Client: Which surface of the target does this nanobody cover?

Consultant: It covers a helix, the loop and strand that follow it, and residues near both ends of the chain of a betaproteobacterial thioesterase/thiol ester dehydrase-isomerase. All structures and binding effects discussed here are computed predictions, not measurements.

Client: The target sequence is: MKNGLQPGATCARTLTVDRQRTIDFLGESLRIYATPELVRDIEQTCLDFVQGFLDDGESSVGAEVSVQHTGATPLGGEVRIHAEITAVDGRSVTFSVTADDAVERVCSGTHRRFIVDVERLRARVQKKTASMPAVA

The starting binder is: DVQLVESGGGLVQAGGSLGLSCAASGTIAKINAMGWYRQAPGKQREMVATSFSFSSTVYADSAKGRFTISRDNAKNTVYLQMNSLKPEDTAVYYCNYASWETGMPGKRYWGQGTQVTVSS

In silico complex, binder last:
Amino acid sequence: MKNGLQPGATCARTLTVDRQRTIDFLGESLRIYATPELVRDIEQTCLDFVQGFLDDGESSVGAEVSVQHTGATPLGGEVRIHAEITAVDGRSVTFSVTADDAVERVCSGTHRRFIVDVERLRARVQKKTASMPAVA
Amino acid sequence: DVQLVESGGGLVQAGGSLGLSCAASGTIAKINAMGWYRQAPGKQREMVATSFSFSSTVYADSAKGRFTISRDNAKNTVYLQMNSLKPEDTAVYYCNYASWETGMPGKRYWGQGTQVTVSS
Repeated sequence: MKNGLQPGATCARTLTVDRQRTIDFLGESLRIYATPELVRDIEQTCLDFVQGFLDDGESSVGAEVSVQHTGATPLGGEVRIHAEITAVDGRSVTFSVTADDAVERVCSGTHRRFIVDVERLRARVQKKTASMPAVA
Repeated sequence: DVQLVESGGGLVQAGGSLGLSCAASGTIAKINAMGWYRQAPGKQREMVATSFSFSSTVYADSAKGRFTISRDNAKNTVYLQMNSLKPEDTAVYYCNYASWETGMPGKRYWGQGTQVTVSS
């Protein structure tokens, strides 16, 4: 068990919904925070949080994300992501996540990450790559 | 490379207070965690408090409500204010600095340690 990776540990991150984080298919006046970008921001928040407690040569990879994106945040809005560790089981870390803009709660959900040794993961991926059919 | 210079520590009676500080120098990365670990005789090193460059803070259960970590980013310095000290807090306290790029494994650095002794 890594020191600090315990149920109840929390972190928060504030971001501004920039243009690249918005949907664009409803026109300029409806540029709002895109759900795929919210998911990326949640993953990066949890990734950086876990990283602070890992040994050299370790990182984490996402295993599960489940979110309800319940509010629209316009371009330029600030969003605060809050994550709490709810379970640690071996190398698996589970988070409860929320996000709020200035007006309301806009997201609730869960996220799970796996702590990995990067060199071992690289070896596994290389072995799988060698087993994949070549594209003609 | 990062060098850590710790100060503070010493002998204090139970119920007393001490402050620790740790200044980091060298190549300081944007994403980092600075904090304090401790090791009592016969025990493994344990995290006490960690301050992230993105303004999140984590405390060990044994430290919550009694210890406060704070950070001066201009000086790359972290402080640990320890109040209501107990004999169980007796340990060598180590400053720790870790940095990484998002998604990449990082590098961890340790200070030399400073003794904190709490007498009953």

What happens with M104H/P105R?

Consultant: It ranks far worse than the start, which remains the working design. In the binder's CDR3, Pro105 rests against target Gly57 and Val118, while Met104 grazes target Gln51. The variant cannot be placed reliably, so its contacts offer no explanation.

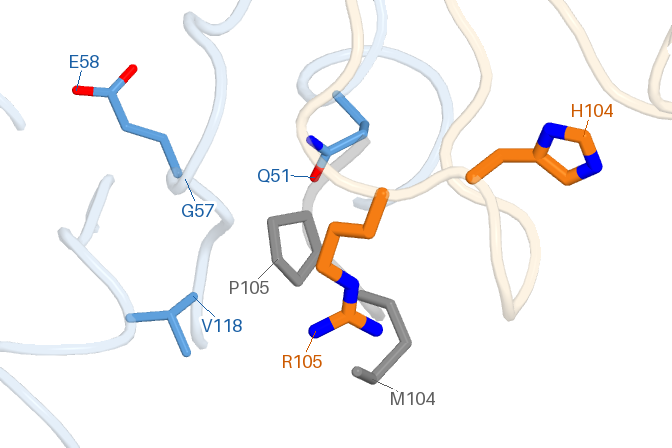
M104H/P105R is overlaid on the earlier pose near target Gln51, Gly57 and Val118, with old side chains gray, new ones orange and target residues blue. These views use one predicted model apiece and draw its polar contacts as dashes; the text goes by what most predictions agree on, which may be fewer bonds.

Client: And S56G/P105R?

Consultant: This is expected to be a much weaker binder, with no dependable pose. Glycine removes the CDR2 serine side chain that touches target Cys11 and hydrogen-bonds to the Ala12 backbone, but that loss cannot be separated from replacing the proline.

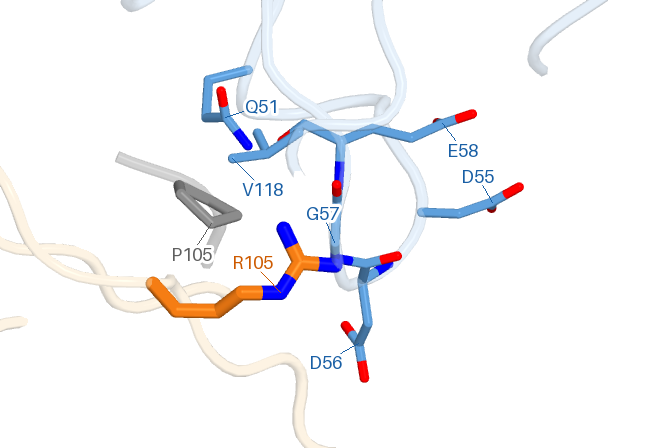
P105R is overlaid on the earlier pose beside target Gly57, Glu58 and Val118.

Client: What about P105R/G106T/R108N?

Consultant: It ranks better and becomes the working design. Binder Arg105 keeps the proline's contacts and forms a salt bridge with target Glu119, though it nears the like-charged Arg122. Where glycine made little contact, Thr106 packs against target Leu54 and Asp55, pairs backbones with Gly57 and Glu58, and hydrogen-bonds to the Gln51 and Glu58 backbones.

Binder Asn108 gives up arginine's bond to target Gly52, keeps those to the Leu54 and Asp56 backbones, and adds bonds to the Lys2 and Asp56 side chains. This polar network probably outweighs the bonds lost by binder Thr102 and Gly103, although no single mutation can take the credit.

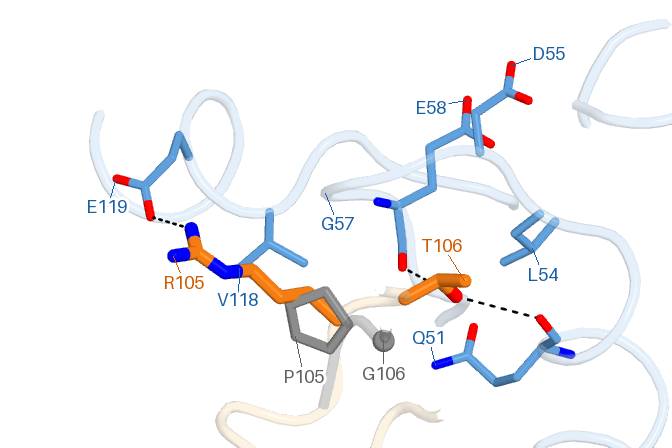
P105R/G106T is shown among target Gln51, Leu54, Gly57, Glu58 and Glu119.

Client: How does A33W/T50G/N108L fare?

Consultant: It is predicted to weaken binding greatly, and its placement is uncertain. Leucine cannot make Asn108's side-chain bonds to target Lys2 and Asp56, and glycine removes Thr50's packing on target Phe53. Tryptophan may also crowd target Gly52, which binder Ala33 just brushes.

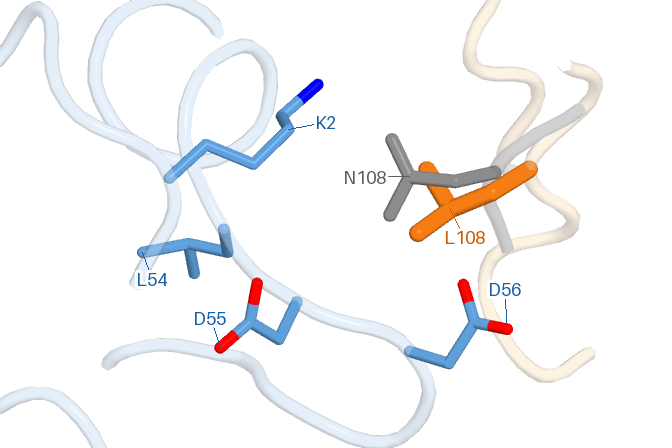
N108L is superimposed on the earlier pose near target Lys2, Leu54 and Asp56.

Client: What does N96T/T106F do?

Consultant: That trial ranks worse. Binder Thr96 loses asparagine's hydrogen bond to target Lys2. Phe106 packs against target Gln51, Leu54 and Asp55 but retains only the backbone pairing with Gly57, suggesting that bulk is a poor exchange for the lost bonds.

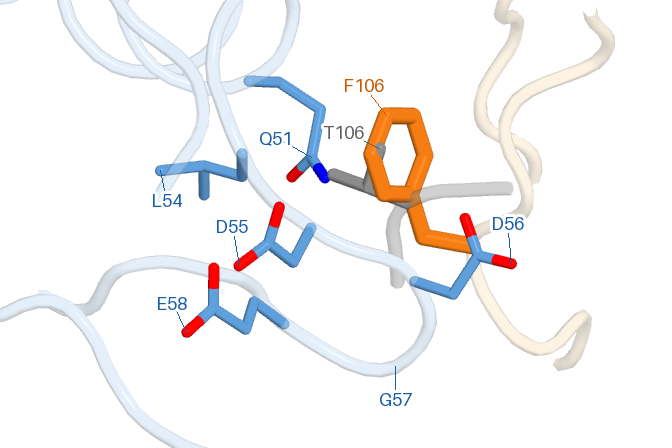
T106F is shown beside target Gln51, Leu54, Asp55 and Gly57.

Client: And F54Y/T106L?

Consultant: A much weaker binder is expected. Binder Tyr54 keeps phenylalanine's packing on target Arg13 and Asp48, adding contact with Ala12 and a bond to the Phe49 backbone. Leu106 still packs but makes none of threonine's hydrogen bonds, and binder Thr50 and Trp100 lose packing. These losses plausibly outweigh the gains.

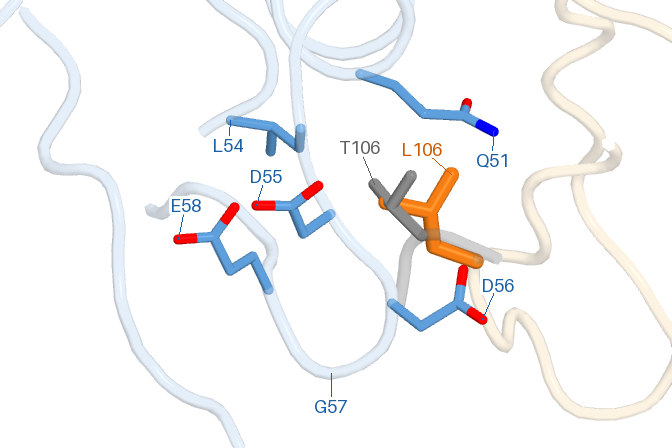
T106L appears with target Gln51, Leu54, Asp55 and Glu58.

Client: What comes of T50D/F54M?

Consultant: It ranks far worse, without a trustworthy pose. Aspartate would put a charge where binder Thr50 meets the nonpolar target Phe53. Methionine replaces a flat ring lying against target Arg13 and Asp48 with a flexible chain. Either could be costly.

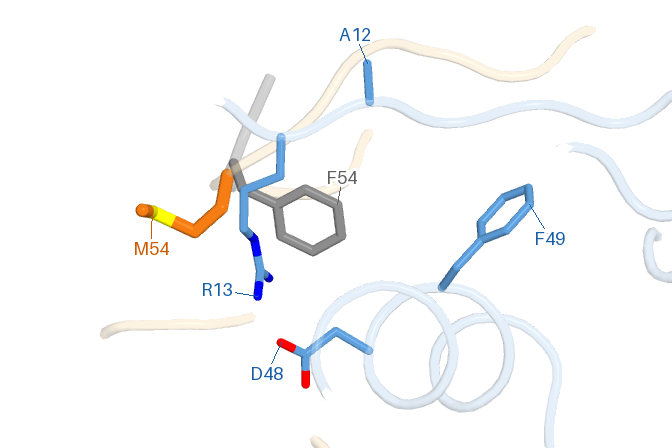
F54M is overlaid on the earlier pose near target Arg13, Asp48 and Phe49.

Client: How about F52Y/M104N?

Consultant: Binding is predicted to weaken sharply, and no clear pose emerges. Binder Phe52 sits against target Phe49, Gly52 and Phe53, a nonpolar patch that may not accommodate a hydroxyl. Met104, in the working design, touches target Leu47 and bonds through its backbone to Gln51 and Ser59, so replacing it could matter too.

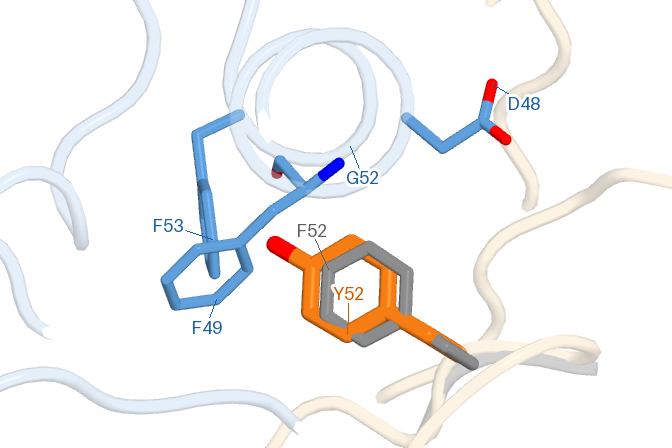
F52Y is superimposed on the earlier pose beside target Phe49, Gly52 and Phe53.

Client: What is the result of T50F/V58P/K107H?

Consultant: It ranks far worse. The binder shifts, and none of the new residues holds a steady contact. Gone are Thr50's packing on target Phe53, Val58's on target Phe49 and Phe53, and Lys107's salt bridge to target Asp56. Proline may also distort the binder's strand.

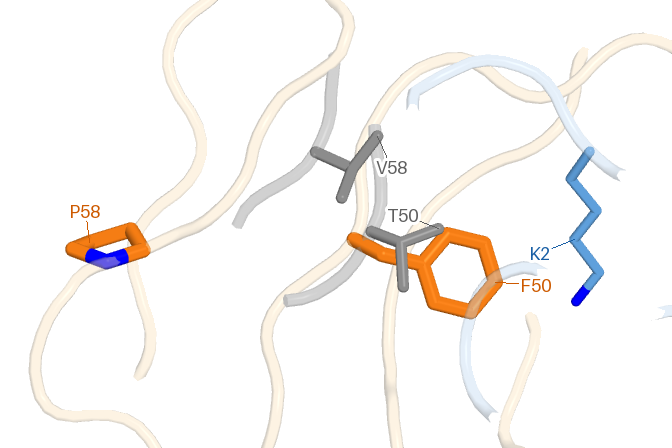
T50F/V58P is shown with target Lys2, the old binder overlaid on the new pose.

Client: And M104S/R105G?

Consultant: This is expected to be a stronger binder, and it becomes the working design. Both new residues only skim the target around Gly57 and Val118, giving up methionine's contacts and the salt bridge to target Glu119. Binder Thr106 gains a hydrogen bond to target Gln51 while losing its packing on Asp55. Relief of repulsion from target Arg122, or a more pliable loop, might help, but the contacts do not settle it.

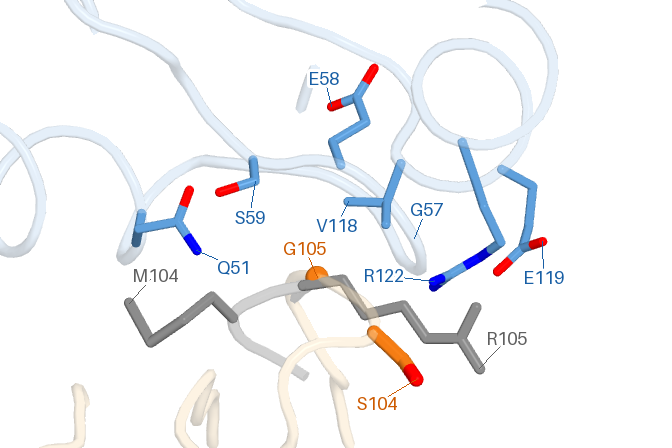
M104S/R105G appears with target Gly57, Val118, Glu119 and Arg122.

Client: Where does A33N/T50Y land?

Consultant: It ranks worse. Both new side chains pack against target Gly52, and Tyr50 trades threonine's contact with target Phe53 for a bond to Lys2. Binder Val58 also leaves Phe53, and Trp100 changes partners. Losing cover over that target ring may be the cost.

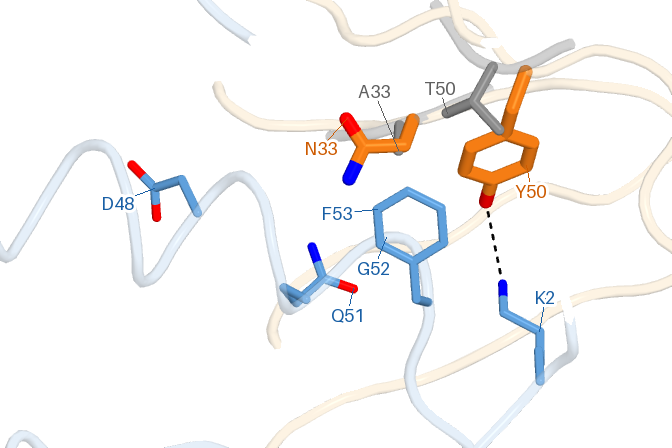
A33N/T50Y is shown near target Lys2, Gly52 and Phe53.

Client: What about F54G/G105F/K107N?

Consultant: The combination is predicted to weaken binding greatly, leaving no reliable pose. It strips away the binder ring covering target Cys11, Arg13 and Asp48, and adds bulk near target Gly57 and Val118. Binder Lys107 by now hardly reaches target Asp56, so it has little contact to lose.

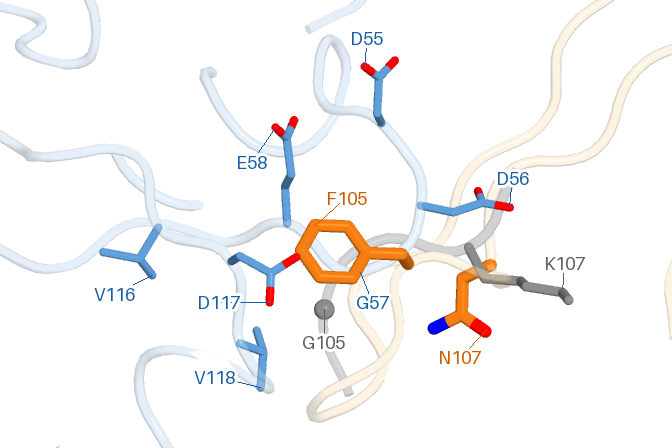
G105F/K107N is overlaid on the earlier pose near target Asp56, Gly57 and Val118.

Client: How does F52L/F54H/V58P do?

Consultant: It ranks far worse and cannot be positioned with confidence. All three original binder residues touch target Phe49, and Phe52 and Val58 also meet target Phe53. Changing their shape and polarity together probably disrupts this hydrophobic cluster.

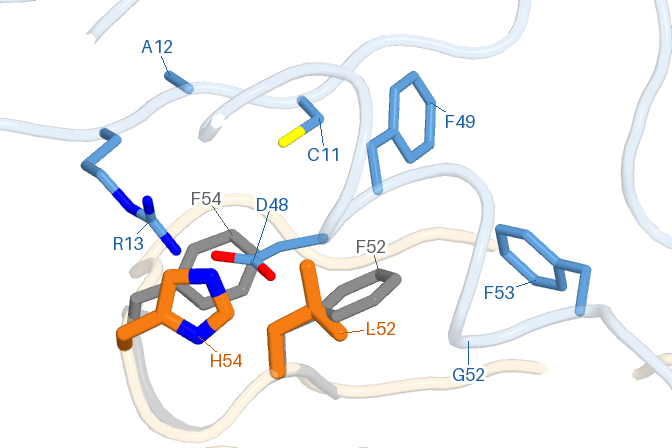
F52L/F54H is superimposed on the earlier pose by target Cys11, Arg13, Phe49 and Phe53.

Client: And A98S/S104H?

Consultant: This pair is predicted to strengthen binding and is carried into the working design. Two binder positions with little contact gain hydrogen bonds: Ser98 to target Gln51, and His104 to target Glu119. Binder Asn32 also bonds to target Gln51 and the Asp48 backbone, while Trp100 loses contact with target Asp48 and Gly52. Supplying partners for polar target groups probably helps, though neither mutation is tested alone.

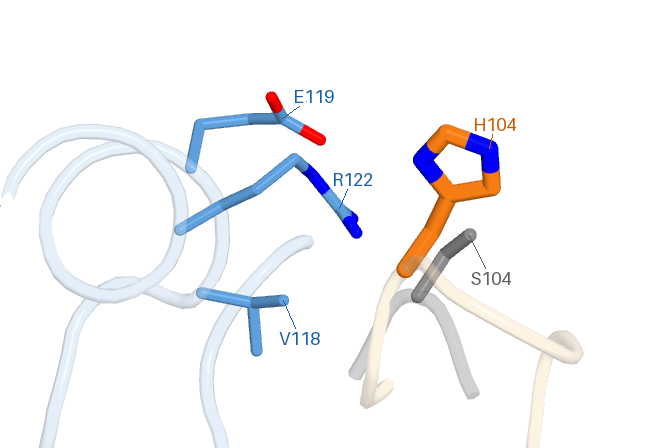
S104H is shown beside target Val118, Glu119 and Arg122.

Client: What happens with F54W/N108D?

Consultant: It is expected to be a far weaker binder. Binder Trp54 gains a bond to the target Ala12 backbone but loses contact with Phe49. Asp108 forms a salt bridge with target Lys2, yet loses asparagine's side-chain bonds to Leu54 and Asp56 and brings negative charge near Asp55 and Asp56. Repulsion from that acidic loop may contribute.

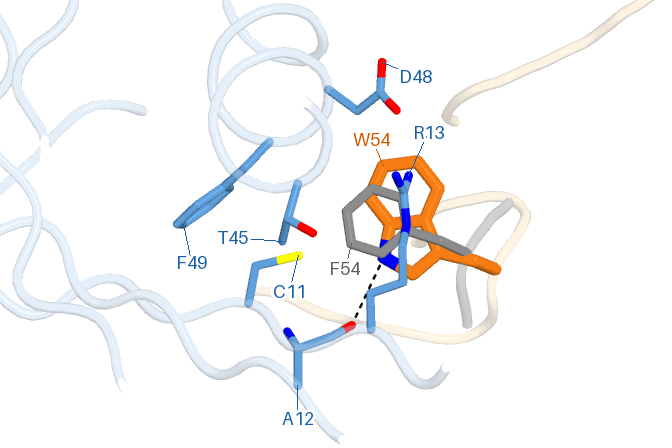
F54W appears among target Cys11, Ala12, Arg13, Asp48 and Phe49.

Client: What does A33V/G103R do?

Consultant: It ranks worse. Binder Arg103 makes only the backbone bond to target Arg122 that glycine already provides. Val33 packs on target Gly52, which alanine only brushes, but neighboring binder Asn32 loses its bonds to target Asp48 and Gln51, which may explain the decline.

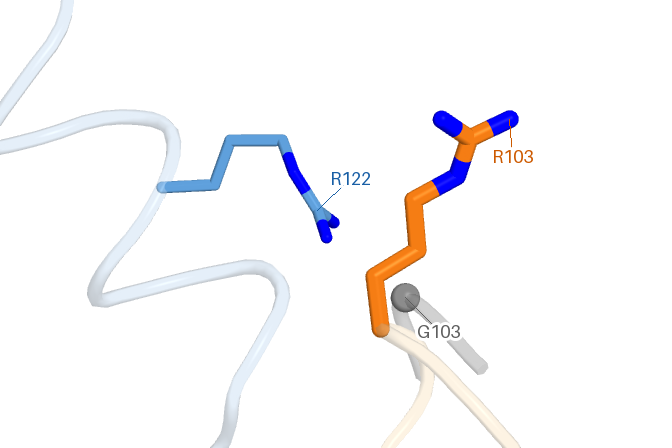
G103R is shown with target Arg122.

Client: Which design is best overall?

Consultant: The working design carrying A98S/M104H/P105G/G106T/R108N, which ranks far better than the start and has a confidently predicted interface. Its sequence is: DVQLVESGGGLVQAGGSLGLSCAASGTIAKINAMGWYRQAPGKQREMVATSFSFSSTVYADSAKGRFTISRDNAKNTVYLQMNSLKPEDTAVYYCNYSSWETGHGTKNYWGQGTQVTVSS

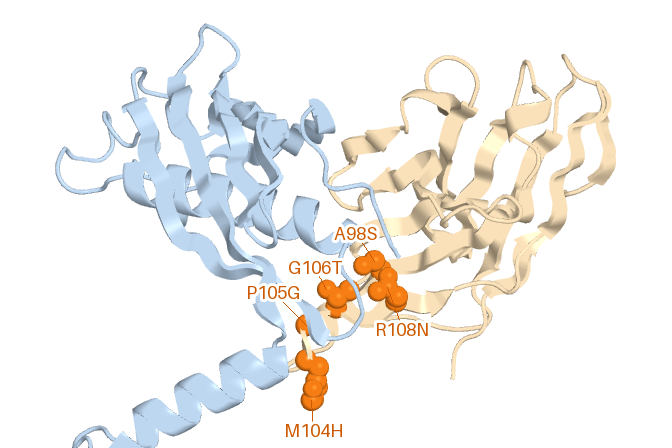
The final complex shows the target in pale blue and the binder in pale orange, with side chains that differ from the start as orange spheres.

Client: So what does this target want from a binder?

Consultant: The predictions favor a largely hydrophobic CDR2 and a hydrogen-bonding CDR3, although each preference is inferred from grouped mutations. In CDR2, compact Thr50 and Val58 join Phe52 over the target's Phe49 and Phe53 patch, while Phe54 spans target Cys11, Arg13, Asp48 and Phe49.

In CDR3, they favor small, neutral, polar side chains: Thr106 for target Gln51 and the Gly57 to Glu58 backbone, Asn108 between target Lys2 and Asp56, Asn96 for Lys2, and Ser98 for Gln51. Binder His104 supplies a partner for target Glu119, and position 105 needs no side chain. In CDR1, a small Ala33 accompanies Asn32's bonds to the target helix.

The predictions disfavor combinations that replace either CDR2 phenylalanine, put proline at binder position 58, enlarge 33 or 50, swap Thr106 for a bulky hydrophobic residue, or bring negative charge beside target Phe53 or the acidic Asp55 and Asp56.